Researcher: What stands out on this target is an arginine on an exposed strand near its end, a long, charged side chain amid mostly nonpolar neighbours. The target is an ABM domain-containing protein from Actinomycetes, and the binder is a nanobody. Here are the two starting sequences.

Target: MDSHVLVIADVSCSPENAGEFGQVLHEFAAACRAEPGCLSYEVFRSEESPERYVSIERYADAAAFAAHRESGHFREIGLARLMPLTTARDVQMYDPPREVPPAGR
Starting nanobody: QVQLQESGGGLVQPGGSLRLSCAASGSIGDRVLVGWYRQPPGKQREWVATIKNKKKPVYADSVKGRFAISRDNAKNTVYLQMNDLKPEDTAVYYCNAFFPFIPSWGQGTQVTVSS

In silico complex, binder last:
């Protein structure tokens, strides 16, 4: 449980491509959720900047994340269809966050 | 932060060859995927090829058998060897990477295939 990988992908596209990017991203997310090692994949769109999407992704461990990057949908959707529509990307990977204990408890 | 720089474009006749270079500012790790993309005139950017260290490269159908992507870790460089070039290969060519993540596209290198 505590070995899972958290990925936060902050990705922008041009405003004219935002609808298409969103549609392809939802298709990608659905394929990712079908991976045995993908614990969750949630997609968010910025209200302030509608051309900006954030995905919050959790994989069971480093091997699960490696399998994600080796998958057919990562190549066919991520690399071949999403990447060409992007203008900027900031993707960060984290160890699981630690809970902050309640004060004085 | 690793930066990437494209070079090697030029004007070539149909059937000719060019080798493009994608030079990294530092070491490219084993987990890094480096890809070539291109933007033909008046068209959307499209994927061409991708390589991960010590793995079989993958290619778009339109370039299979004509293009070869390779990686030289000692020079921190990824190459795209383009053979049997056709007019429809005319585009600005870009390289980019996954993990570590390159935030934006570079300037690219122009390839023009003209009789």
């Amino acid at each position: 449980m505590d070995s899972h990988v958290l990925v936060i992908a902050d990705v922008s596209c041009s405003p004219e491509n935002a609808g298409e990017f969103g549609q392809v991203l939802h298709e990608f997310a659905a394929a990712c959720r079908a991976e045995p090692g993908c614990l969750s994949y949630e997609v968010f769109r910025s209200e302030e900047s509608p051309e900006r999407y954030v995905s919050i992704e959790r994989y069971a461990d480093a091997a699960a994340f490696a399998a994600h990057r080796e998958s057919g949908h990562f190549r066919e959707i991520g690399l071949a269809r999403l990447m060409p529509l992007t203008t900027a990307r900031d993707v960060q990977m984290y160890d699981p966050p630690r809970e902050v204990p309640p004060a004085g408890r | 932060q690793v930066q990437l720089q494209e070079s090697g474009g030029g004007l070539v006749q149909p059937g000719g060859s060019l080798r493009l270079s994608c030079a990294a500012s530092g070491s490219i790790g084993d987990r890094v995927l480096v890809g070539w993309y291109r933007q033909p005139p008046g068209k959307q950017r499209e994927w061409v090829a991708t390589i991960k260290n010590k793995k079989k490269p993958v290619y778009a159908d339109s370039v299979k058998g004509r293009f070869a992507i390779s990686r030289d870790n000692a020079k921190n460089t990824v190459y795209l060897q383009m053979n049997d070039l056709k007019p429809e290969d005319t585009a600005v060519y870009y390289c980019n990477a996954f993990f570590p993540f390159i935030p934006s596209w570079g300037q690219g290198t122009q390839v023009t295939v003209s009789s």

Modeller: That arginine is R89, and the nanobody's CDR3 runs alongside it. Around it lie a greasy patch (F74, L79, M83, P84) and a charged helix stretch (R69, E70, R75). Numbers simply count along each chain, not by an antibody scheme. Poses and rankings alike are computed, from predicted structures judged at the interface; nothing here is measured.

Researcher: Then I start beside R89, with P103E. What does the proline do in the parent?

Modeller: P103 sits late in CDR3 and shares a backbone-to-backbone hydrogen bond with the target's R89. The P103E candidate ranks far worse, so the parent stays. The predictions no longer settle on a placement, leaving no new contacts to read. An acid near an arginine sounds favourable on charge alone, so the contacts don't explain this result.

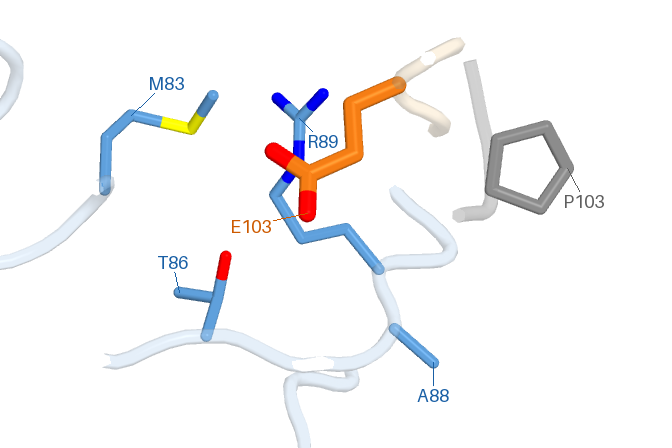
Close-up of P103E laid onto the earlier design's pose, with the old side chain gray, the new one orange and target residues M83, T86, A88 and R89 blue. Throughout, dashed lines are the polar contacts of just the one model drawn; only those that persist from model to model count as bonds in the text.

Researcher: Next, four mutations on that same parent: R31A+K52A+F98N+F101L. R31, in CDR1, makes a backbone hydrogen bond to the target's R69. K52, in CDR2, forms a salt bridge with E70, though it also sits near the like-charged R69. In CDR3, F98 lies against F74, L79, M83 and R89, while F101 only grazes R89.

Modeller: This candidate ranks far worse, and the parent is kept. Again the binder has no dependable predicted position. One likely contributor is F98N, which puts a polar side chain where a greasy one covered a greasy patch, but the four mutations can't be separated.

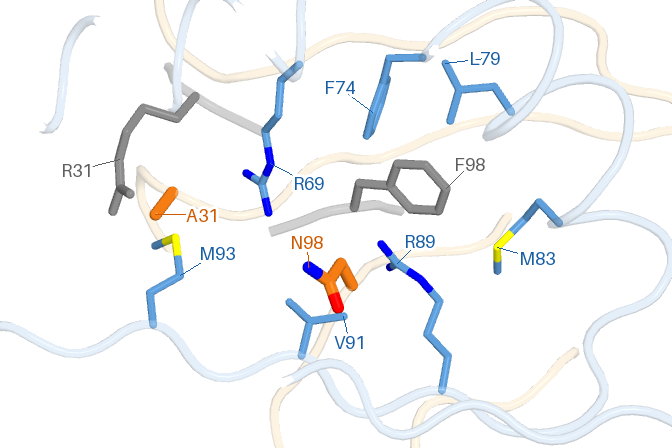
Close-up of F98N and R31A, with target residues R69, F74, L79, M83, R89, V91 and M93.

Researcher: Another set of four on the unchanged parent: T50E+A97T+I102W+S104D. What are the old residues doing?

Modeller: T50, in CDR2, rests against the target's L79. The other three are in CDR3: A97 makes a backbone hydrogen bond to R89, I102 has slight contact with R89, and S104 has slight contact with T87. The candidate ranks far worse and isn't carried forward. Its modelled placement is too uncertain to give contacts. T50E may hurt by pointing a charge at nonpolar L79, though nothing here isolates it.

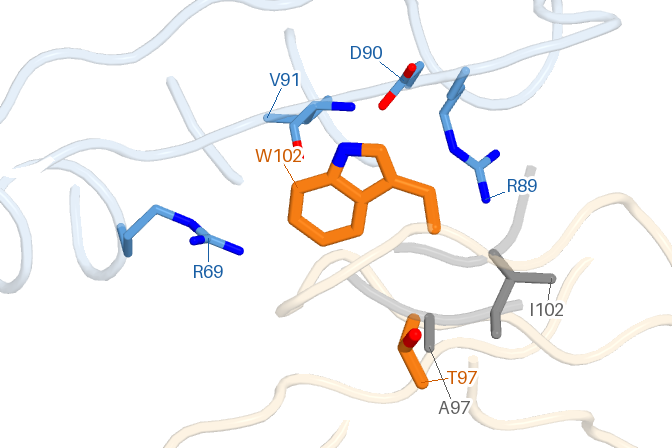
Close-up of I102W and A97T, with target residues R69, R89, D90 and V91.

Researcher: What about just two of those CDR3 positions, I102S+S104V? Their old contacts are the same slight ones, with R89 and T87.

Modeller: It ranks far worse, so the parent still stands. The prediction can't place this binder reliably either. The old side chains touched so little that their contacts don't account for so large a drop.

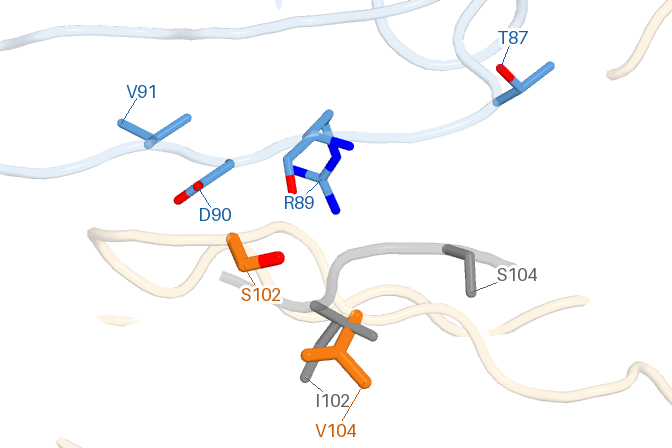
Close-up of I102S and S104V laid onto the earlier design's pose, with target residues T87, R89, D90 and V91.

Researcher: Now a single mutation, F101S. The phenylalanine is the CDR3 residue that merely brushes R89.

Modeller: This candidate ranks far better and becomes the parent. S101 hydrogen-bonds to the target's R89 and rests against V91, while the neighbouring F99 gains contact with F74. A small polar side chain probably suits this spot beside an arginine better than a bulky ring that was making little use of it.

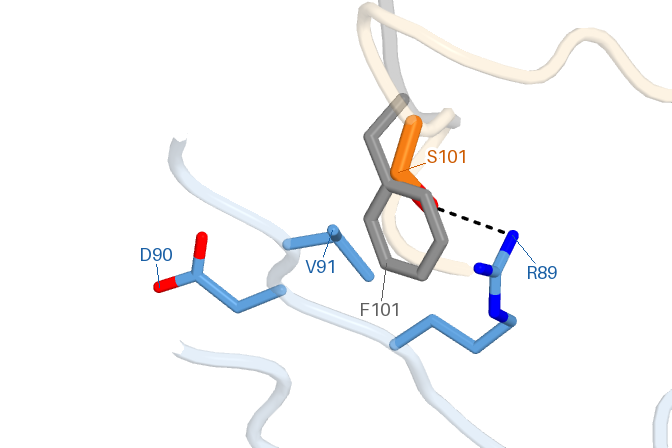
Close-up of F101S, with target residues R89, D90 and V91.

Researcher: On that new parent, let's move to CDR1 with V32D+L33Y. V32 has no steady contact with the target, and L33 lies against F74.

Modeller: The pair ranks better and is the new parent. D32 forms a salt bridge with the target's R69. Y33 stays on F74, reaches L79, and its side chain hydrogen-bonds to the backbone of R69. K52 also comes to rest against E70, while S101 loses its hydrogen bond to R89. Opposite charge at R69 is a plausible reason, but the two mutations arrive together and share the credit.

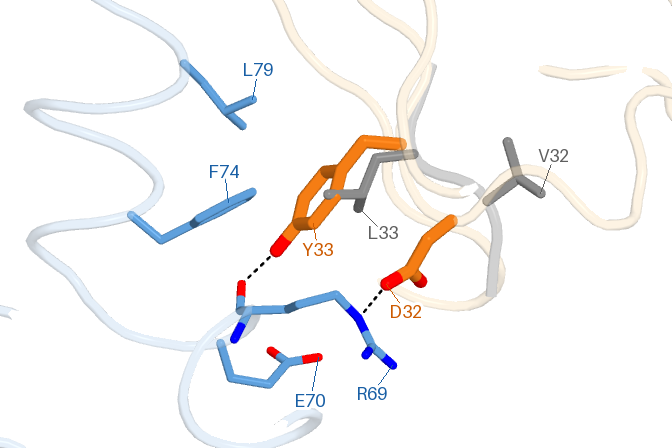
Close-up of L33Y and V32D, with target residues R69, E70, F74 and L79.

Researcher: Can D32 be tested alone? Take D32I, which swaps the acid bridging to R69 for a nonpolar side chain.

Modeller: D32I ranks far worse, and the parent keeps its aspartate. I32 has no steady contact with the target. Elsewhere, R45 loses its hydrogen bond to the backbone of T86, K52 its contact with E70, and F99 its contact with F65. The likely reason is that isoleucine can't pair with R69's charge.

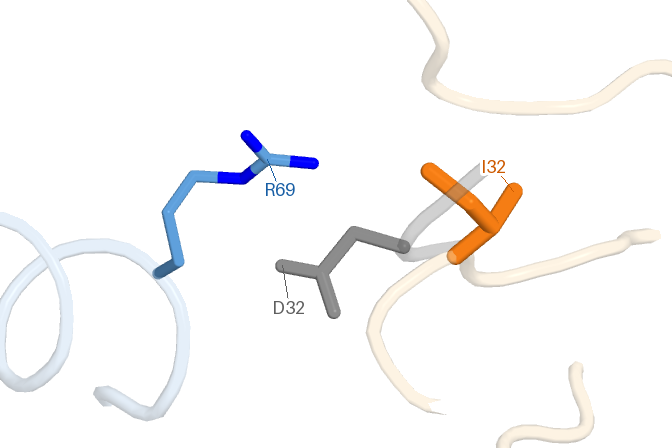
Close-up of D32I, with target residue R69.

Researcher: Next is a set that adds nonpolar bulk: Y33W+V58I+S101I+P103I. Y33 has the R69, F74 and L79 contacts you described, V58 in CDR2 skims R75, S101 rests against V91, and P103 has its backbone pairing with R89.

Modeller: It ranks worse, so the parent is unchanged, even though the contacts look richer. W33 keeps the side-chain hydrogen bond to R69's backbone and adds R75. I58 now lies against R75. I101 pairs backbone to backbone with V91, and I103 keeps its R89 pairing while adding side-chain contact. A97 and F98 gain backbone hydrogen bonds to R89, and F98 also meets F74. The contacts don't explain the lower rank.

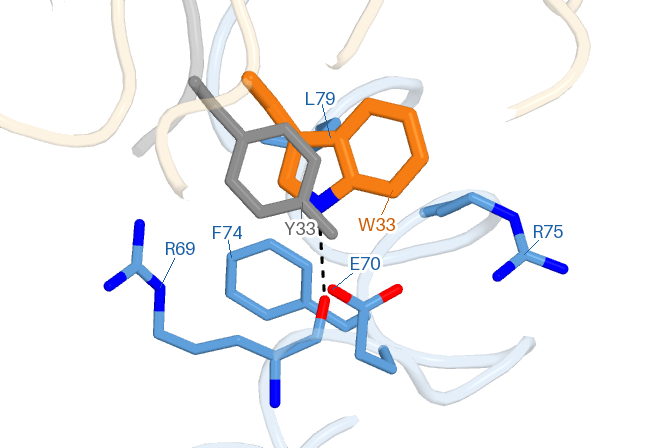
Close-up of Y33W, with target residues R69, E70, F74, R75 and L79.

Researcher: And D32L+K55L+F98M+P103F on the same parent? D32 bridges to R69, K55 in CDR2 hardly meets E70, F98 covers L79, M83 and R89, and P103 has its backbone pairing.

Modeller: This one ranks worse too, and the parent stays. F103 spreads over M83, T86, T87, A88 and R89, and M98 touches F74, M83 and R89. Q44, R45 and W47 also pick up contacts, with E20, the backbone of P84, and L79. But L32 and L55 have no steady contact, K52 loses E70 entirely, and Y33 loses L79. Losing charge pairs probably costs more than the added greasy contact returns, which agrees with D32I alone.

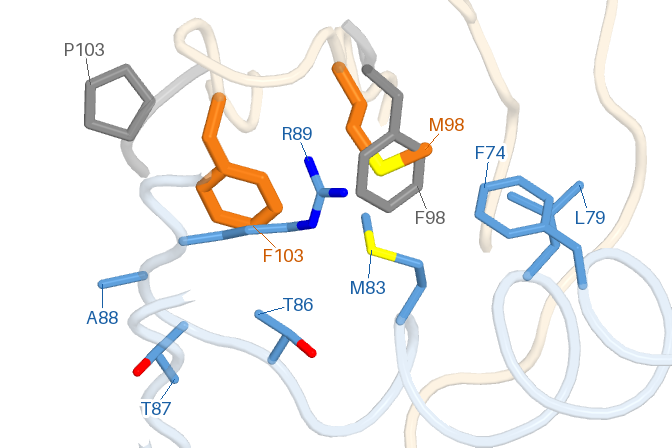
Close-up of P103F and F98M, with target residues F74, L79, M83, T86, T87, A88 and R89.

Researcher: Let's isolate position 58 with V58D. The valine has only slight contact with R75.

Modeller: V58D ranks better and is the new parent. D58 forms a salt bridge with the target's R75. S101 regains its hydrogen bond to R89, while K52 stops resting against E70 but keeps its salt bridge there. Here too an acid facing an arginine is the likely reason.

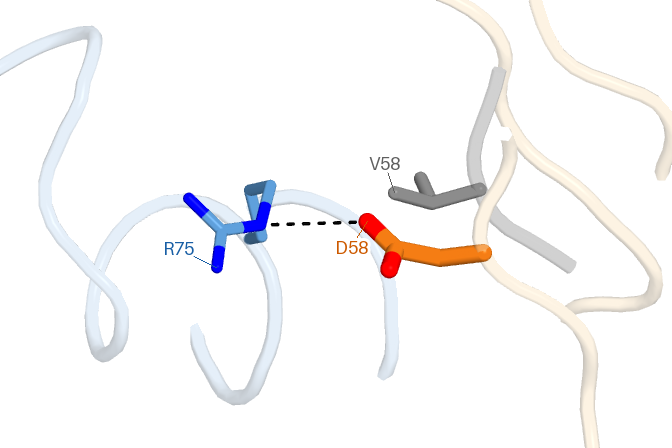
Close-up of V58D, with target residue R75.

Researcher: With D58 in place, I return to CDR3 and trim F98, which now sits on L79 and M83. The mutation is F98V.

Modeller: F98V ranks about the same, so the parent isn't replaced. V98 holds on to L79 but loses M83. A smaller nonpolar side chain seems to be enough here.

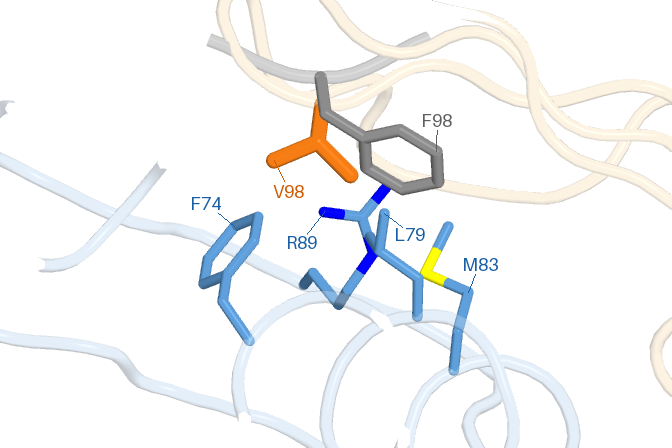
Close-up of F98V, with target residues F74, L79, M83 and R89.

Researcher: And going larger, with an acid nearby: N96D+F98W? N96 just grazes M83, and F98 is as before.

Modeller: The ranking hardly moves, and the parent stays. D96 forms a salt bridge with R89, and W98 covers L79, M83 and V91. K52 rests against E70 again, but W105 loses M83. That loss may offset part of the gain; the contacts can't settle it.

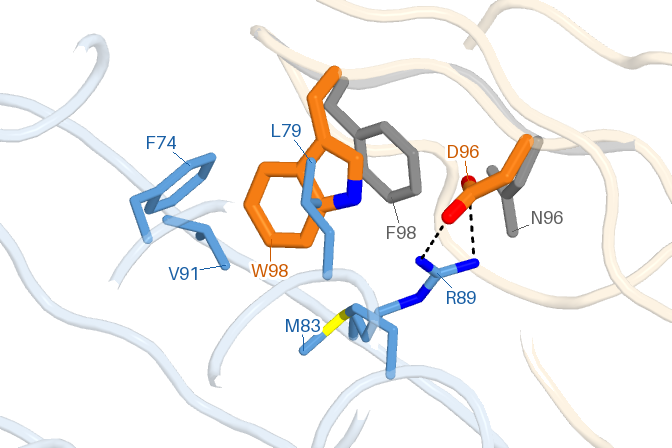
Close-up of F98W and N96D, with target residues F74, L79, M83, R89 and V91.

Researcher: Now four CDR3 mutations together: F98V+F99W+I102G+P103M. F98 sits on L79 and M83, F99 on F65, R69 and M93, I102 has no steady contact, and P103 pairs by backbone with R89.

Modeller: The set ranks better and becomes the parent. V98 keeps L79 and M83 and adds a backbone hydrogen bond to R69. W99 and G102 each make a backbone hydrogen bond to R89. M103 gives up the proline's backbone pairing but lies along M83, T86, T87, A88 and R89. R31 regains its backbone bond to R69, R45 bonds to the backbone of P84, and P100 meets R69, while S101 loses its bond to R89 and W105 its contact with T87. Methionine's long nonpolar side chain may help by covering that strand, but no variant separates the four.

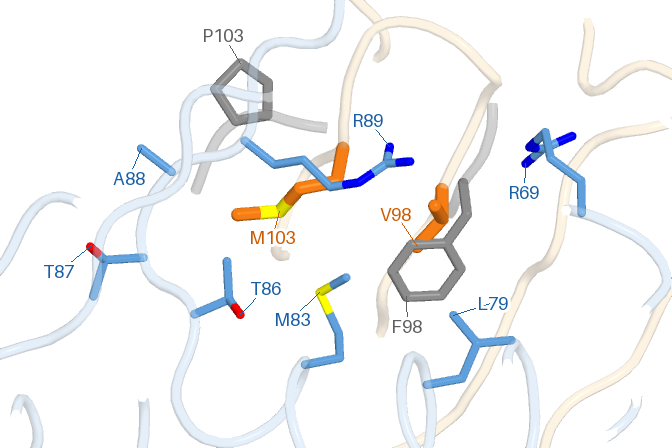
Close-up of P103M and F98V, with the old binder laid onto the new pose and target residues R69, L79, M83, T86, T87, A88 and R89.

Researcher: On this parent, try D58P+N96Y. D58 holds the salt bridge with R75, and N96 lies against M83.

Modeller: It ranks far worse, and the parent is kept. P58 has only marginal contact with R75, and Y96 scarcely reaches L79 and M83. W105 gains T86 and T87 but loses its hydrogen bond to T86's backbone, K55 loses a salt bridge with E70, and M103 loses T87. Losing the acid opposite R75 is a likely part of it, though N96Y is not isolated.

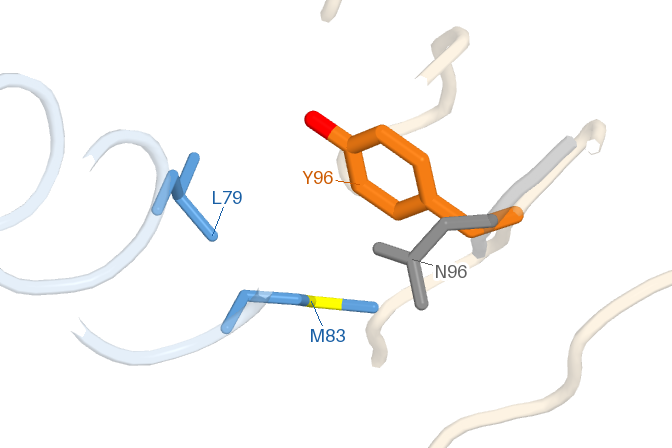
Close-up of N96Y, with target residues L79 and M83.

Researcher: What about the tip of CDR3, P100E+S101N? P100 rests on R69, and S101 now pairs backbone to backbone with V91.

Modeller: There's no real change in rank, so the parent remains. E100 shifts to F65 and M93, and N101 preserves the V91 pairing. That pairing belongs to the backbone, which may be why a different polar side chain is tolerated.

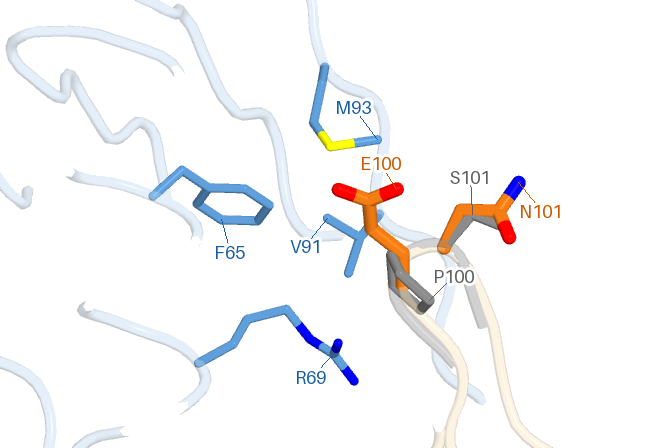
Close-up of P100E and S101N, with target residues F65, R69, V91 and M93.

Researcher: Back to CDR1 and CDR2 with Y33H+K55Y. Y33 bonds to R69's backbone and covers F74, R75 and L79; K55 has its salt bridge with E70.

Modeller: The pair ranks far worse, and the parent stands. H33 still meets F74 and L79 but loses the hydrogen bond and R75. Y55 has no steady contact, and V98's new contact with R89 doesn't compensate. Tyrosine can't replace lysine's positive charge opposite E70, a probable cost, but the two losses can't be weighed separately.

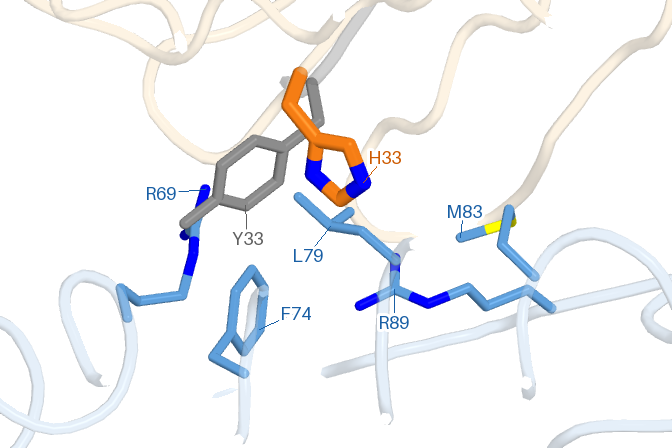
Close-up of Y33H, with the old binder laid onto the new pose and target residues R69, F74, L79, M83 and R89.

Researcher: A gentler one: S101T, at the residue pairing with V91.

Modeller: S101T ranks about the same, leaving the parent as it was. T101 makes the same backbone pairing with V91. Threonine is also small and polar, so a similar rank is unsurprising.

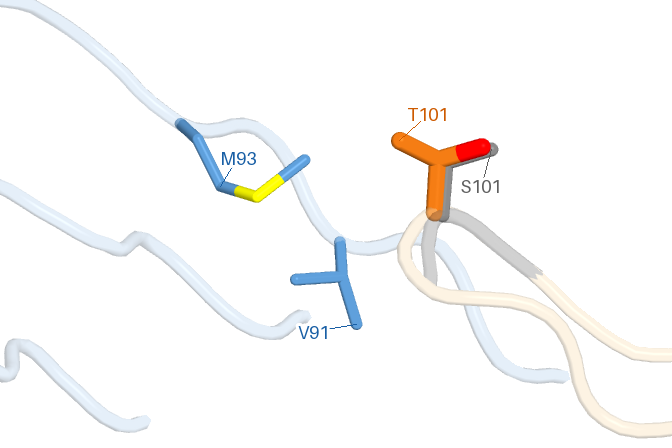
Close-up of S101T, with target residues V91 and M93.

Researcher: And R31I+K52S? R31 has its backbone bond to R69, and K52 its salt bridge with E70.

Modeller: The rank is essentially level, so the parent isn't replaced. I31 and S52 have no steady contact, K55 loses E70, and V98 loses L79 and M83. Yet K54 picks up a salt bridge with E70, and D32 one with R69. Neighbouring charges probably take over the lost roles.

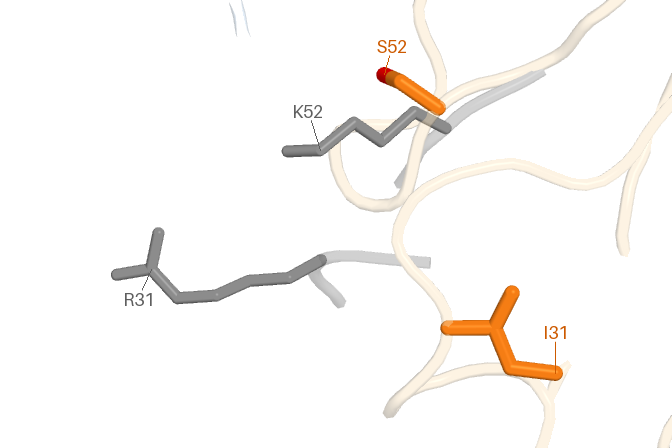
Close-up of R31I and K52S, with the old binder laid onto the new pose and no target residue close enough to be drawn.

Researcher: So which design is the overall best?

Modeller: The parent that arose from F98V+F99W+I102G+P103M, which also carries F101S, V32D, L33Y and V58D. It ranks far better than the start, with a confidently predicted interface.

Final nanobody: QVQLQESGGGLVQPGGSLRLSCAASGSIGDRDYVGWYRQPPGKQREWVATIKNKKKPDYADSVKGRFAISRDNAKNTVYLQMNDLKPEDTAVYYCNAVWPSGMSWGQGTQVTVSS

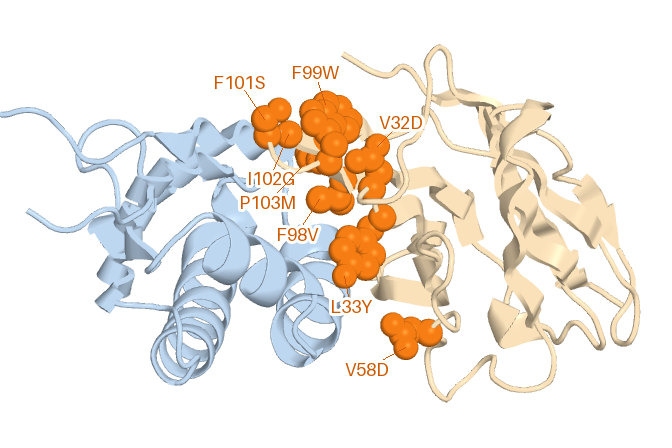
The whole final complex, target pale blue and binder pale orange, with side chains that differ from the start shown as orange spheres.

Researcher: What does this target want from a binder, then?

Modeller: The predictions favor matching its charges first. Position 58 wants an acid opposite R75, the clearest such case. Position 32 also favors an acid near R69, although the final pose shows no steady salt bridge there. E70 favors lysines in CDR2, and they seem able to share the work: K52 can go when K54 steps in.

Researcher: And the greasy patch?

Modeller: Position 33 favors tyrosine, which covers F74 and L79 and bonds to R69's backbone; tryptophan and histidine appear only in sets that rank lower. Position 98 wants a nonpolar side chain of flexible size, since valine matches phenylalanine. The framework's Y37, W47 and W105 support this patch as well, but they are never varied.

Researcher: That leaves the strand with R89.

Modeller: Position 101 should be small and polar: serine is far ahead of phenylalanine, and threonine is its equal. Position 103 should avoid glutamate, while methionine is favored only as part of a set. Glycine at 102 and tryptophan at 99 carry the same doubt. Above all, avoid trading a charge pair for nonpolar bulk, and don't take a longer list of contacts as proof of a better design.